Designing a nanobody against a DUF504 domain-containing protein

The site on this DUF504 domain-containing protein, from a Candidatus Woesearchaeota archaeon, posed a problem of mixed chemistry. Acidic and basic side chains lay among a few hydrophobic ones, spread across helices, strands and loops. A binder covering such a surface has to fit the nonpolar parts while compensating polar groups for the water they lose.

Target sequence: MIFIKDYLNKIRWDDRMKPEEYTLTYLDRNKEEKEVPYLEIKEIGDDYIRVEKDKNKGFVEIPMHRIRKIKKSGFIVWQRYGTKEI

Starting nanobody (VHH) sequence: QVQLQESGGGLVQAGGSLRLSCAASGNDISDDDMGWYRQAPGKEREFVAGIDYIGNGAYADSVKGRFTISRDNAKNTVYLQMNSLKPEDTAVYYCAVVQLIRGGGSYRYFYWGQGTQVTVSS

A model of the two together, with the target as the first chain:
Amino acid sequence: MIFIKDYLNKIRWDDRMKPEEYTLTYLDRNKEEKEVPYLEIKEIGDDYIRVEKDKNKGFVEIPMHRIRKIKKSGFIVWQRYGTKEI
Amino acid sequence: QVQLQESGGGLVQAGGSLRLSCAASGNDISDDDMGWYRQAPGKEREFVAGIDYIGNGAYADSVKGRFTISRDNAKNTVYLQMNSLKPEDTAVYYCAVVQLIRGGGSYRYFYWGQGTQVTVSS
Repeated sequence: MIFIKDYLNKIRWDDRMKPEEYTLTYLDRNKEEKEVPYLEIKEIGDDYIRVEKDKNKGFVEIPMHRIRKIKKSGFIVWQRYGTKEI
Repeated sequence: QVQLQESGGGLVQAGGSLRLSCAASGNDISDDDMGWYRQAPGKEREFVAGIDYIGNGAYADSVKGRFTISRDNAKNTVYLQMNSLKPEDTAVYYCAVVQLIRGGGSYRYFYWGQGTQVTVSS
């Protein structure tokens, strides 16, 4: 079961959570960890997110299976675990 | 300035269905994220369902599988189809425009409608 989409939507819509407190960690194509502020997410789709990474290019898609962690104010609050792709 | 008017609330027996509408005036909402929230007496307002400007929907765990959010941009209207209603769903339901404003201290803003009462009897 994939929980990442539900957590990302909770941050977006739950008026008691503060989106600015959250960051995501994902693996890029070089398997290097990158961090992106939650506020750079423009769309939460079914199996991807779109983020604004280059103002001249619009959006970059990140597959949800590459998202490793969500942090709230630096503390891990969600972590991918036992995935086939690690 | 956008004005939001909810309708479609009322009294319904448990297991029943209602469809809420949120009609916007004053501004076109086609490019806005829209949400439904609810507040029961003595409780904090809680998220129910949201739909982004592209059409992706999201739901609170308590309503998943029972409620469906949709939008009709041509009518400047957002809907909440509520099926399999339970007494726990009794609340005033609010439509909102949800804006996420970026900056150094980024913020989320809500523009609330008037509310419509939903009462689910056992």

All structures were modelled, and the effect of each mutation on binding was computed rather than measured. Numbering runs sequentially along each chain and follows no antibody scheme. Mutations were always made in the binder, whose three variable loops are CDR1, CDR2 and CDR3.

1. I54H+R108S was predicted to strongly disfavor complex formation relative to the starting design. Binder I54 in CDR2 had rested against target E43, while binder R108 in CDR3 had touched target P19 and hydrogen-bonded to the target backbone at I11, R12, D14 and M17. The variant could not be placed reliably. Serine is probably too short to serve that cluster, although its effect was not separated from that of I54H. The starting design was kept.

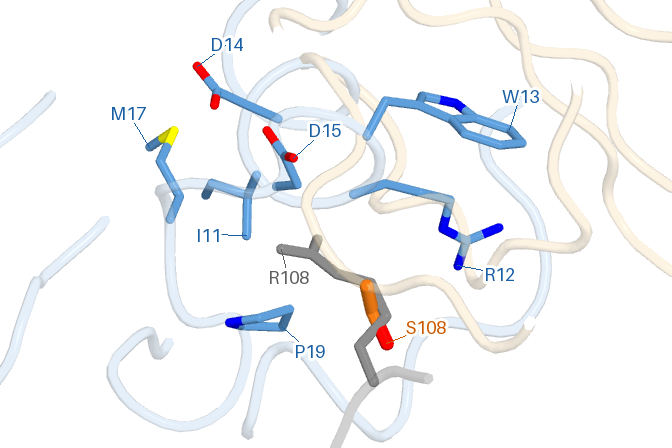
R108S laid onto the earlier pose near target I11, R12, D14, M17 and P19, with the old side chain gray, the new one orange and target residues blue. The close-ups each come from a single predicted structure, whose polar contacts are dashed; the text counts only contacts that most of the models share.

2. For the binder carrying A58V+S106P, predicted association was disfavored relative to the starting design. In CDR2, V58 kept alanine's contact with target N9 and also reached target W13. In CDR3, P106 let go of target L39, which binder Y107 picked up. Two polar links disappeared, from binder N56 to target E43 and from binder K64 to target D6, and their loss may have outweighed the added packing. Neither mutation was retained.

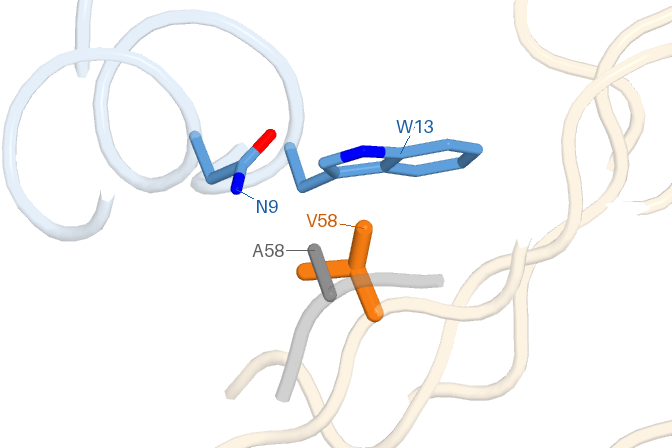
A58V beside target N9 and W13.

3. With Y53W+A58N+R102W, computed binding deteriorated sharply. In the starting binder, Y53 had only grazed target K42, A58 had lain against target N9, and R102 in CDR3 had hydrogen-bonded to the backbone of target I41 despite the nearby positive charge of K42. No dependable pose emerged for the variant. Two bulky tryptophans may have been hard to accommodate, but the cause remained unresolved, and the set was dropped.

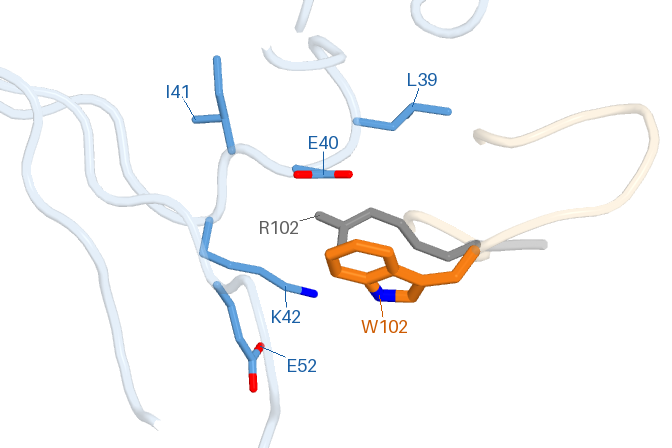
R102W with target L39, E40, I41, K42 and E52.

4. With V98Y+R102K+S106Y, all in CDR3, the binder was predicted to grip the target less well. Binder Y98 met target W13 and binder Y106 met target L39, just as the smaller residues had, so the rings found no new partners. Binder K102 lost arginine's hydrogen bond to the backbone of target I41 and made no lasting contact, which may have contributed. The starting design remained the best so far.

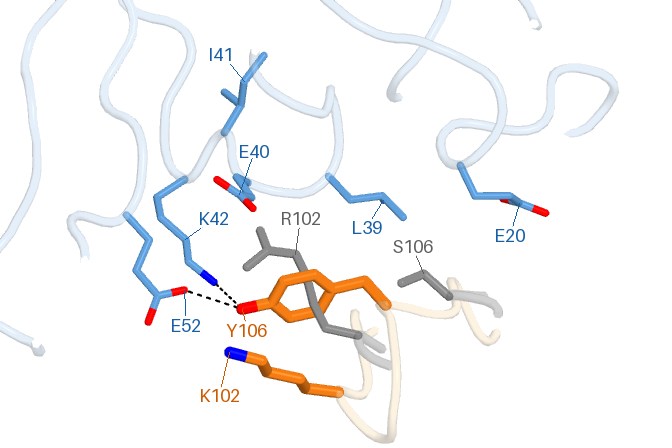
R102K+S106Y near target E20, L39, I41 and K42.

5. M34K+Y53E increased predicted affinity over the starting design. Before and after, binder position 34 in CDR1 scarcely reached target W13, and position 53 in CDR2 scarcely reached target K42. The contacts changed elsewhere: binder D33 gained a salt bridge to target R12, and binder A58 met target W13. Meanwhile, binder V98, S106 and R108 lost their links to target W13, L39 and I11, respectively. Glutamate may have suited the positive charge of target K42, but direct contacts did not explain the gain. Both mutations were carried forward.

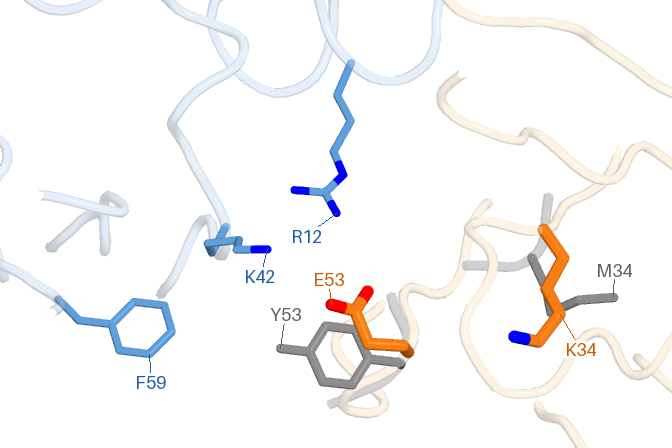
M34K+Y53E with target R12, K42 and F59.

6. In the D33Y+F110L variant, the modelled hold on the target was much weaker than in the best design so far. Binder Y33 contacted target R12 and W13 and hydrogen-bonded to R12 and the backbone of K42, but a neutral ring could not preserve aspartate's salt bridge. In CDR3, L110 hardly reached target D15, against which phenylalanine had rested, and binder Y37 and W112 also lost their packing there. Either loss could have mattered, and the pair was discarded.

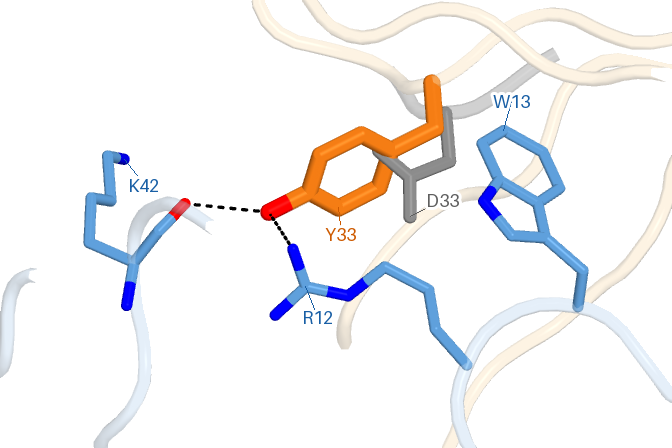
D33Y beside target R12, W13 and K42.

7. D52Y+I54G+R108K was predicted to favor complex formation over the best design so far. Binder D52 in CDR2 had only brushed target R12 and W13, whereas Y52 lay against target R12, W13, E43 and I44 and hydrogen-bonded to N9 and W13. The binder backbone at G54, G55 and N56 now hydrogen-bonded to target E43, perhaps because glycine let the loop settle closer than isoleucine had. Binder K108 kept arginine's bonds to the target backbone and added one to I11, as suits an ammonium group among carbonyl oxygens. All three mutations were carried forward, with their individual contributions unknown.

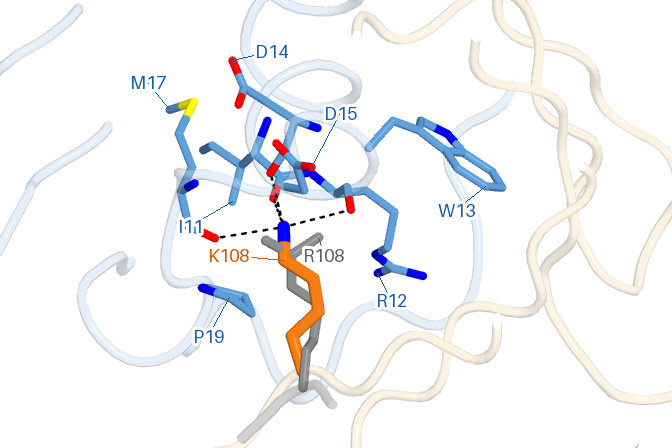
R108K among target I11, R12, D14, M17 and P19.

8. For the binder carrying A58I+F110N, computed association was strongly disfavored relative to the round 7 design. Binder I58 touched target N9 as alanine had, while N110 largely withdrew from target D15. Binder G55 and N56 lost their hydrogen bonds to target E43, although N56 found the backbone of target I44. The larger residue at 58 may have displaced CDR2, with removal of the ring at 110 adding to the cost. Neither mutation was kept.

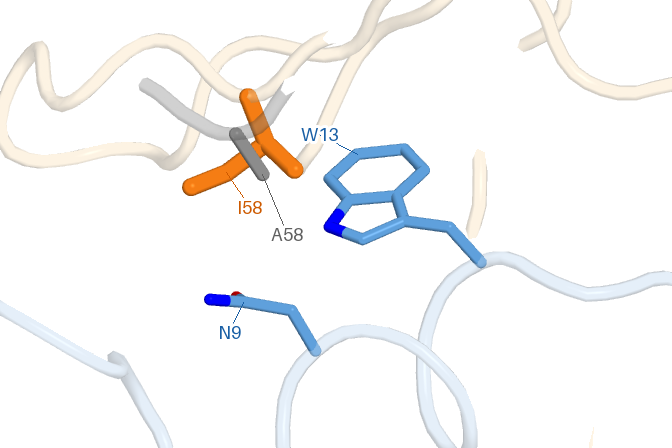
A58I beside target N9 and W13.

9. With D33G+G50I+N56Y, predicted binding fell far below that of the best design so far. Binder G33 gave up the salt bridge to target R12 and the contact with W13. Binder N56 had hydrogen-bonded to target E43 and Y48, but tyrosine lay against target N9 instead. Although binder I50 reached target W13 better than glycine had, binder Y52 lost its hydrogen bond there. New packing apparently could not replace these polar links, and the set was dropped.

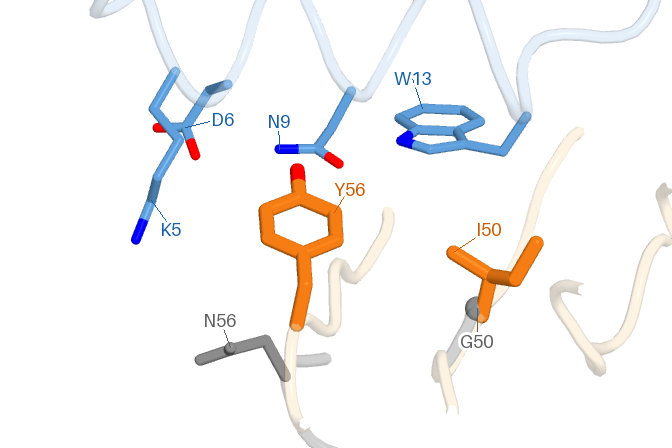
G50I+N56Y near target K5, D6, N9 and W13, with the old binder laid onto the new pose.

10. With D33E+G35Y+N56M, the binder was expected to grip the target far less well. Its position was too uncertain to assign new contacts. Glutamate kept the charge that had paired with target R12 but lengthened the side chain, and methionine lacked the amide that had bonded to target E43 and Y48. Tyrosine at binder position 35 may also have crowded target W13, which glycine had just skimmed. The best design so far was unchanged.

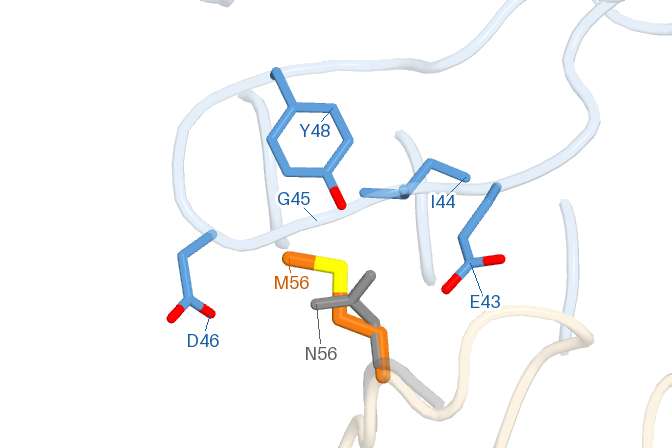
N56M laid onto the earlier pose near target E43, G45 and Y48.

11. Y52L+E53G+L100I greatly decreased predicted affinity. Binder L52 still touched target W13 and I44 but could not make tyrosine's hydrogen bonds, and G53 lost what had been only marginal contact. In CDR3, L100 had spanned target R12, P19 and L39, whereas isoleucine, which branches closer to the backbone, reached only R12. The CDR2 backbone also released target E43, suggesting a poorer fit in both loops. These mutations were set aside.

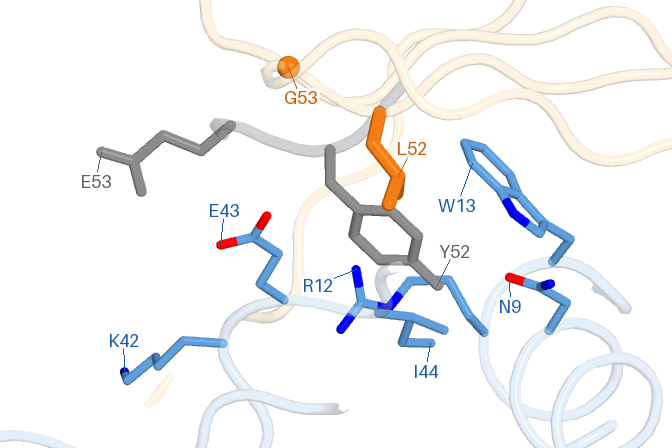
Y52L+E53G with target N9, R12, W13, K42, E43 and I44.

12. In the G35L+G54R+V98L variant, the computed hold on the target was much weaker. Binder G35 had sat at the edge of target W13, V98 had rested against that ring, and the G54 backbone had bonded to target E43. Every replacement added bulk, so crowding was plausible, but there was no trustworthy pose to confirm it. None was retained.

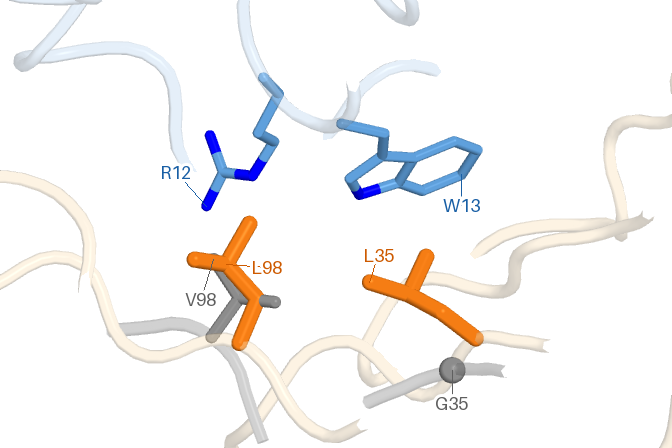
G35L+V98L with target R12 and W13.

13. G50L+G55D+F110I was predicted to disfavor complex formation. Binder L50 leaned on target R12, where glycine had lain near W13. Binder D55 lost glycine's backbone bond to target E43, possibly through repulsion between the acids, and I110 made little of phenylalanine's contact with target D15. The salt bridge from binder R45 to target D15 and the hydrogen bond from binder Y52 to target W13 also disappeared. The round 7 design stayed in place.

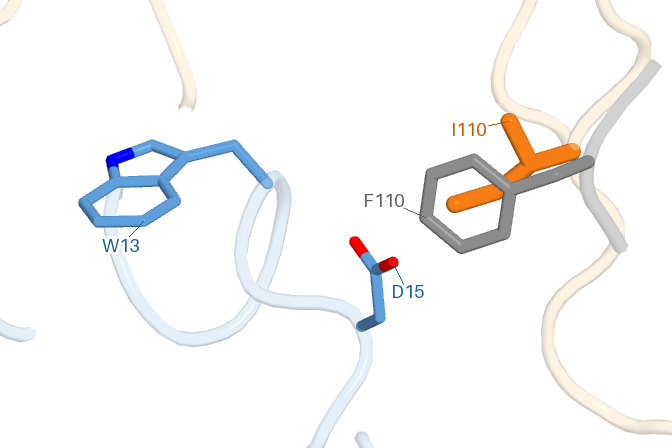
F110I beside target W13 and D15.

14. For the binder carrying Y52S+L100F, modelled association was heavily disfavored. Binder S52 hydrogen-bonded to target E43 but lost tyrosine's broad packing and its bonds to target N9 and W13. Binder F100 kept target R12 and P19 but missed L39. The CDR2 backbone again parted from target E43, suggesting that tyrosine had helped position the loop. The pair was not carried forward.

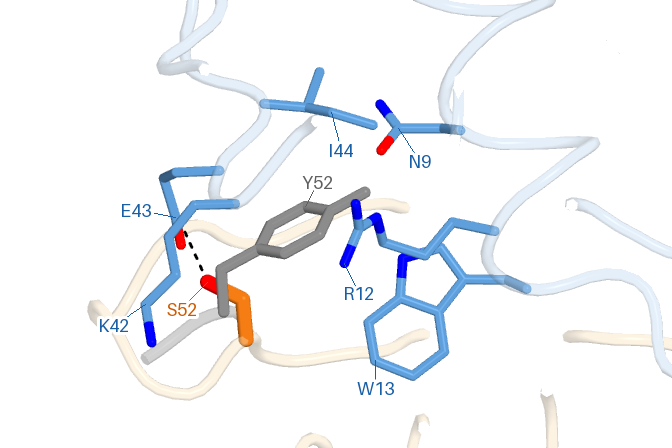
Y52S among target N9, R12, W13, E43 and I44.

15. With Y52V+Y107D, predicted binding deteriorated severely, and the variant had no reliable pose. Valine lacked the ring and hydroxyl with which binder Y52 had engaged the target. Binder Y107 in CDR3 had rested on target E20 and L39, so aspartate may have both removed packing and brought like charges together. Both mutations were dropped.

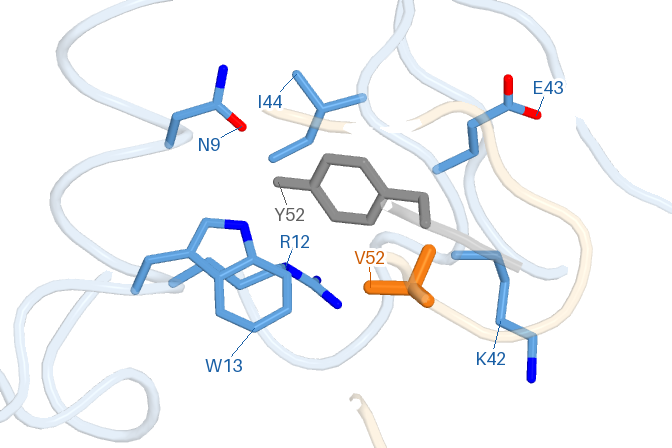
Y52V with target N9, R12, W13, E43 and I44.

16. With N56L+A58S+L100I, the binder was predicted to grip the target much more weakly. Binder L56 touched target E43 without asparagine's hydrogen bonds to E43 and Y48, and binder G54 and G55 lost their bonds too. Binder I100 again reached only target R12. Binder S58 gained a hydrogen bond to target N9 and contact with W13, and binder R102 formed a salt bridge with target E52, but these apparently did not compensate. The set was discarded.

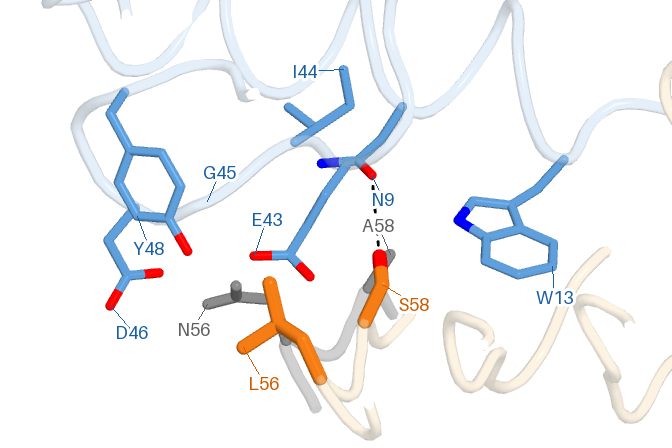
N56L+A58S near target N9, W13, E43, G45 and Y48.

17. Y52E+N56K sharply decreased computed affinity relative to the best design so far. Binder E52 formed a salt bridge with target R12 but gave up tyrosine's other partners. Binder K56 touched only target G45 and did not pair with target E43, which also lost its bonds to binder G54 and G55. Complementary charge seemed a poor substitute for the earlier fit, and neither mutation was kept.

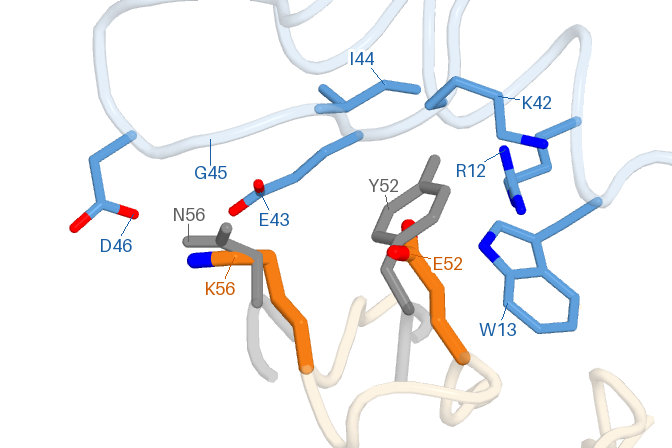
Y52E+N56K near target R12, W13, E43 and G45.

The best design overall came from round 7 and carried M34K+D52Y+Y53E+I54G+R108K. It was predicted to bind far better than the starting nanobody, and its interface was modelled with confidence.

Final sequence: QVQLQESGGGLVQAGGSLRLSCAASGNDISDDDKGWYRQAPGKEREFVAGIYEGGNGAYADSVKGRFTISRDNAKNTVYLQMNSLKPEDTAVYYCAVVQLIRGGGSYKYFYWGQGTQVTVSS

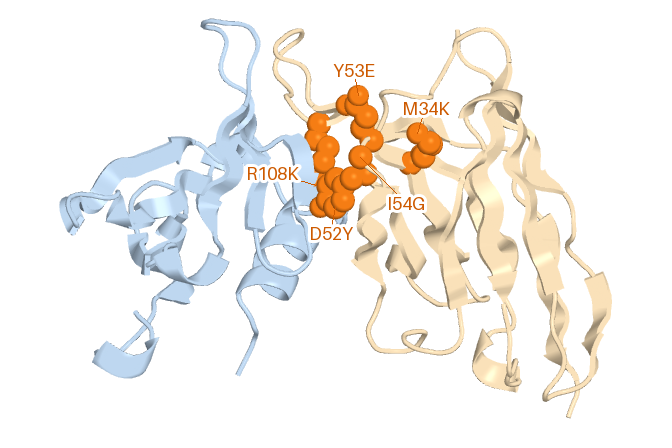
The whole final complex, with the target pale blue, the binder pale orange and side chains that differ from the start as orange spheres.

The predictions favored a binder that surrounded target W13 and satisfied the polar groups on either side. Binder D33, Y52 and V98 enclosed that ring together with framework Y37 and F47. In CDR2, the preferred combination was tyrosine at 52 for both packing and hydrogen bonding, glycines at 54 and 55 presenting backbone to target E43, asparagine at 56 bonding to target E43 and Y48, and a small alanine at 58.

In CDR3, the predictions favored leucine at 100 across target R12, P19 and L39, a long cationic side chain at 108 facing the target backbone, and aromatic rings at 107 and 110. Salt bridges joined binder D33, E44, R45 and K64 to target R12, R16, D15 and D6, respectively. Binder K34 and E53 were favored as a pair despite little direct contact.

The changes to avoid, by these predictions, were replacing binder D33, Y52, N56, L100 or F110, shortening 108 to serine, and adding bulk at 35, 50 or 58. Because every round combined mutations, these preferences remained inferences. Repeatedly, a variant that gained a new contact while losing the CDR2 hydrogen bonds to target E43 was predicted to bind less well.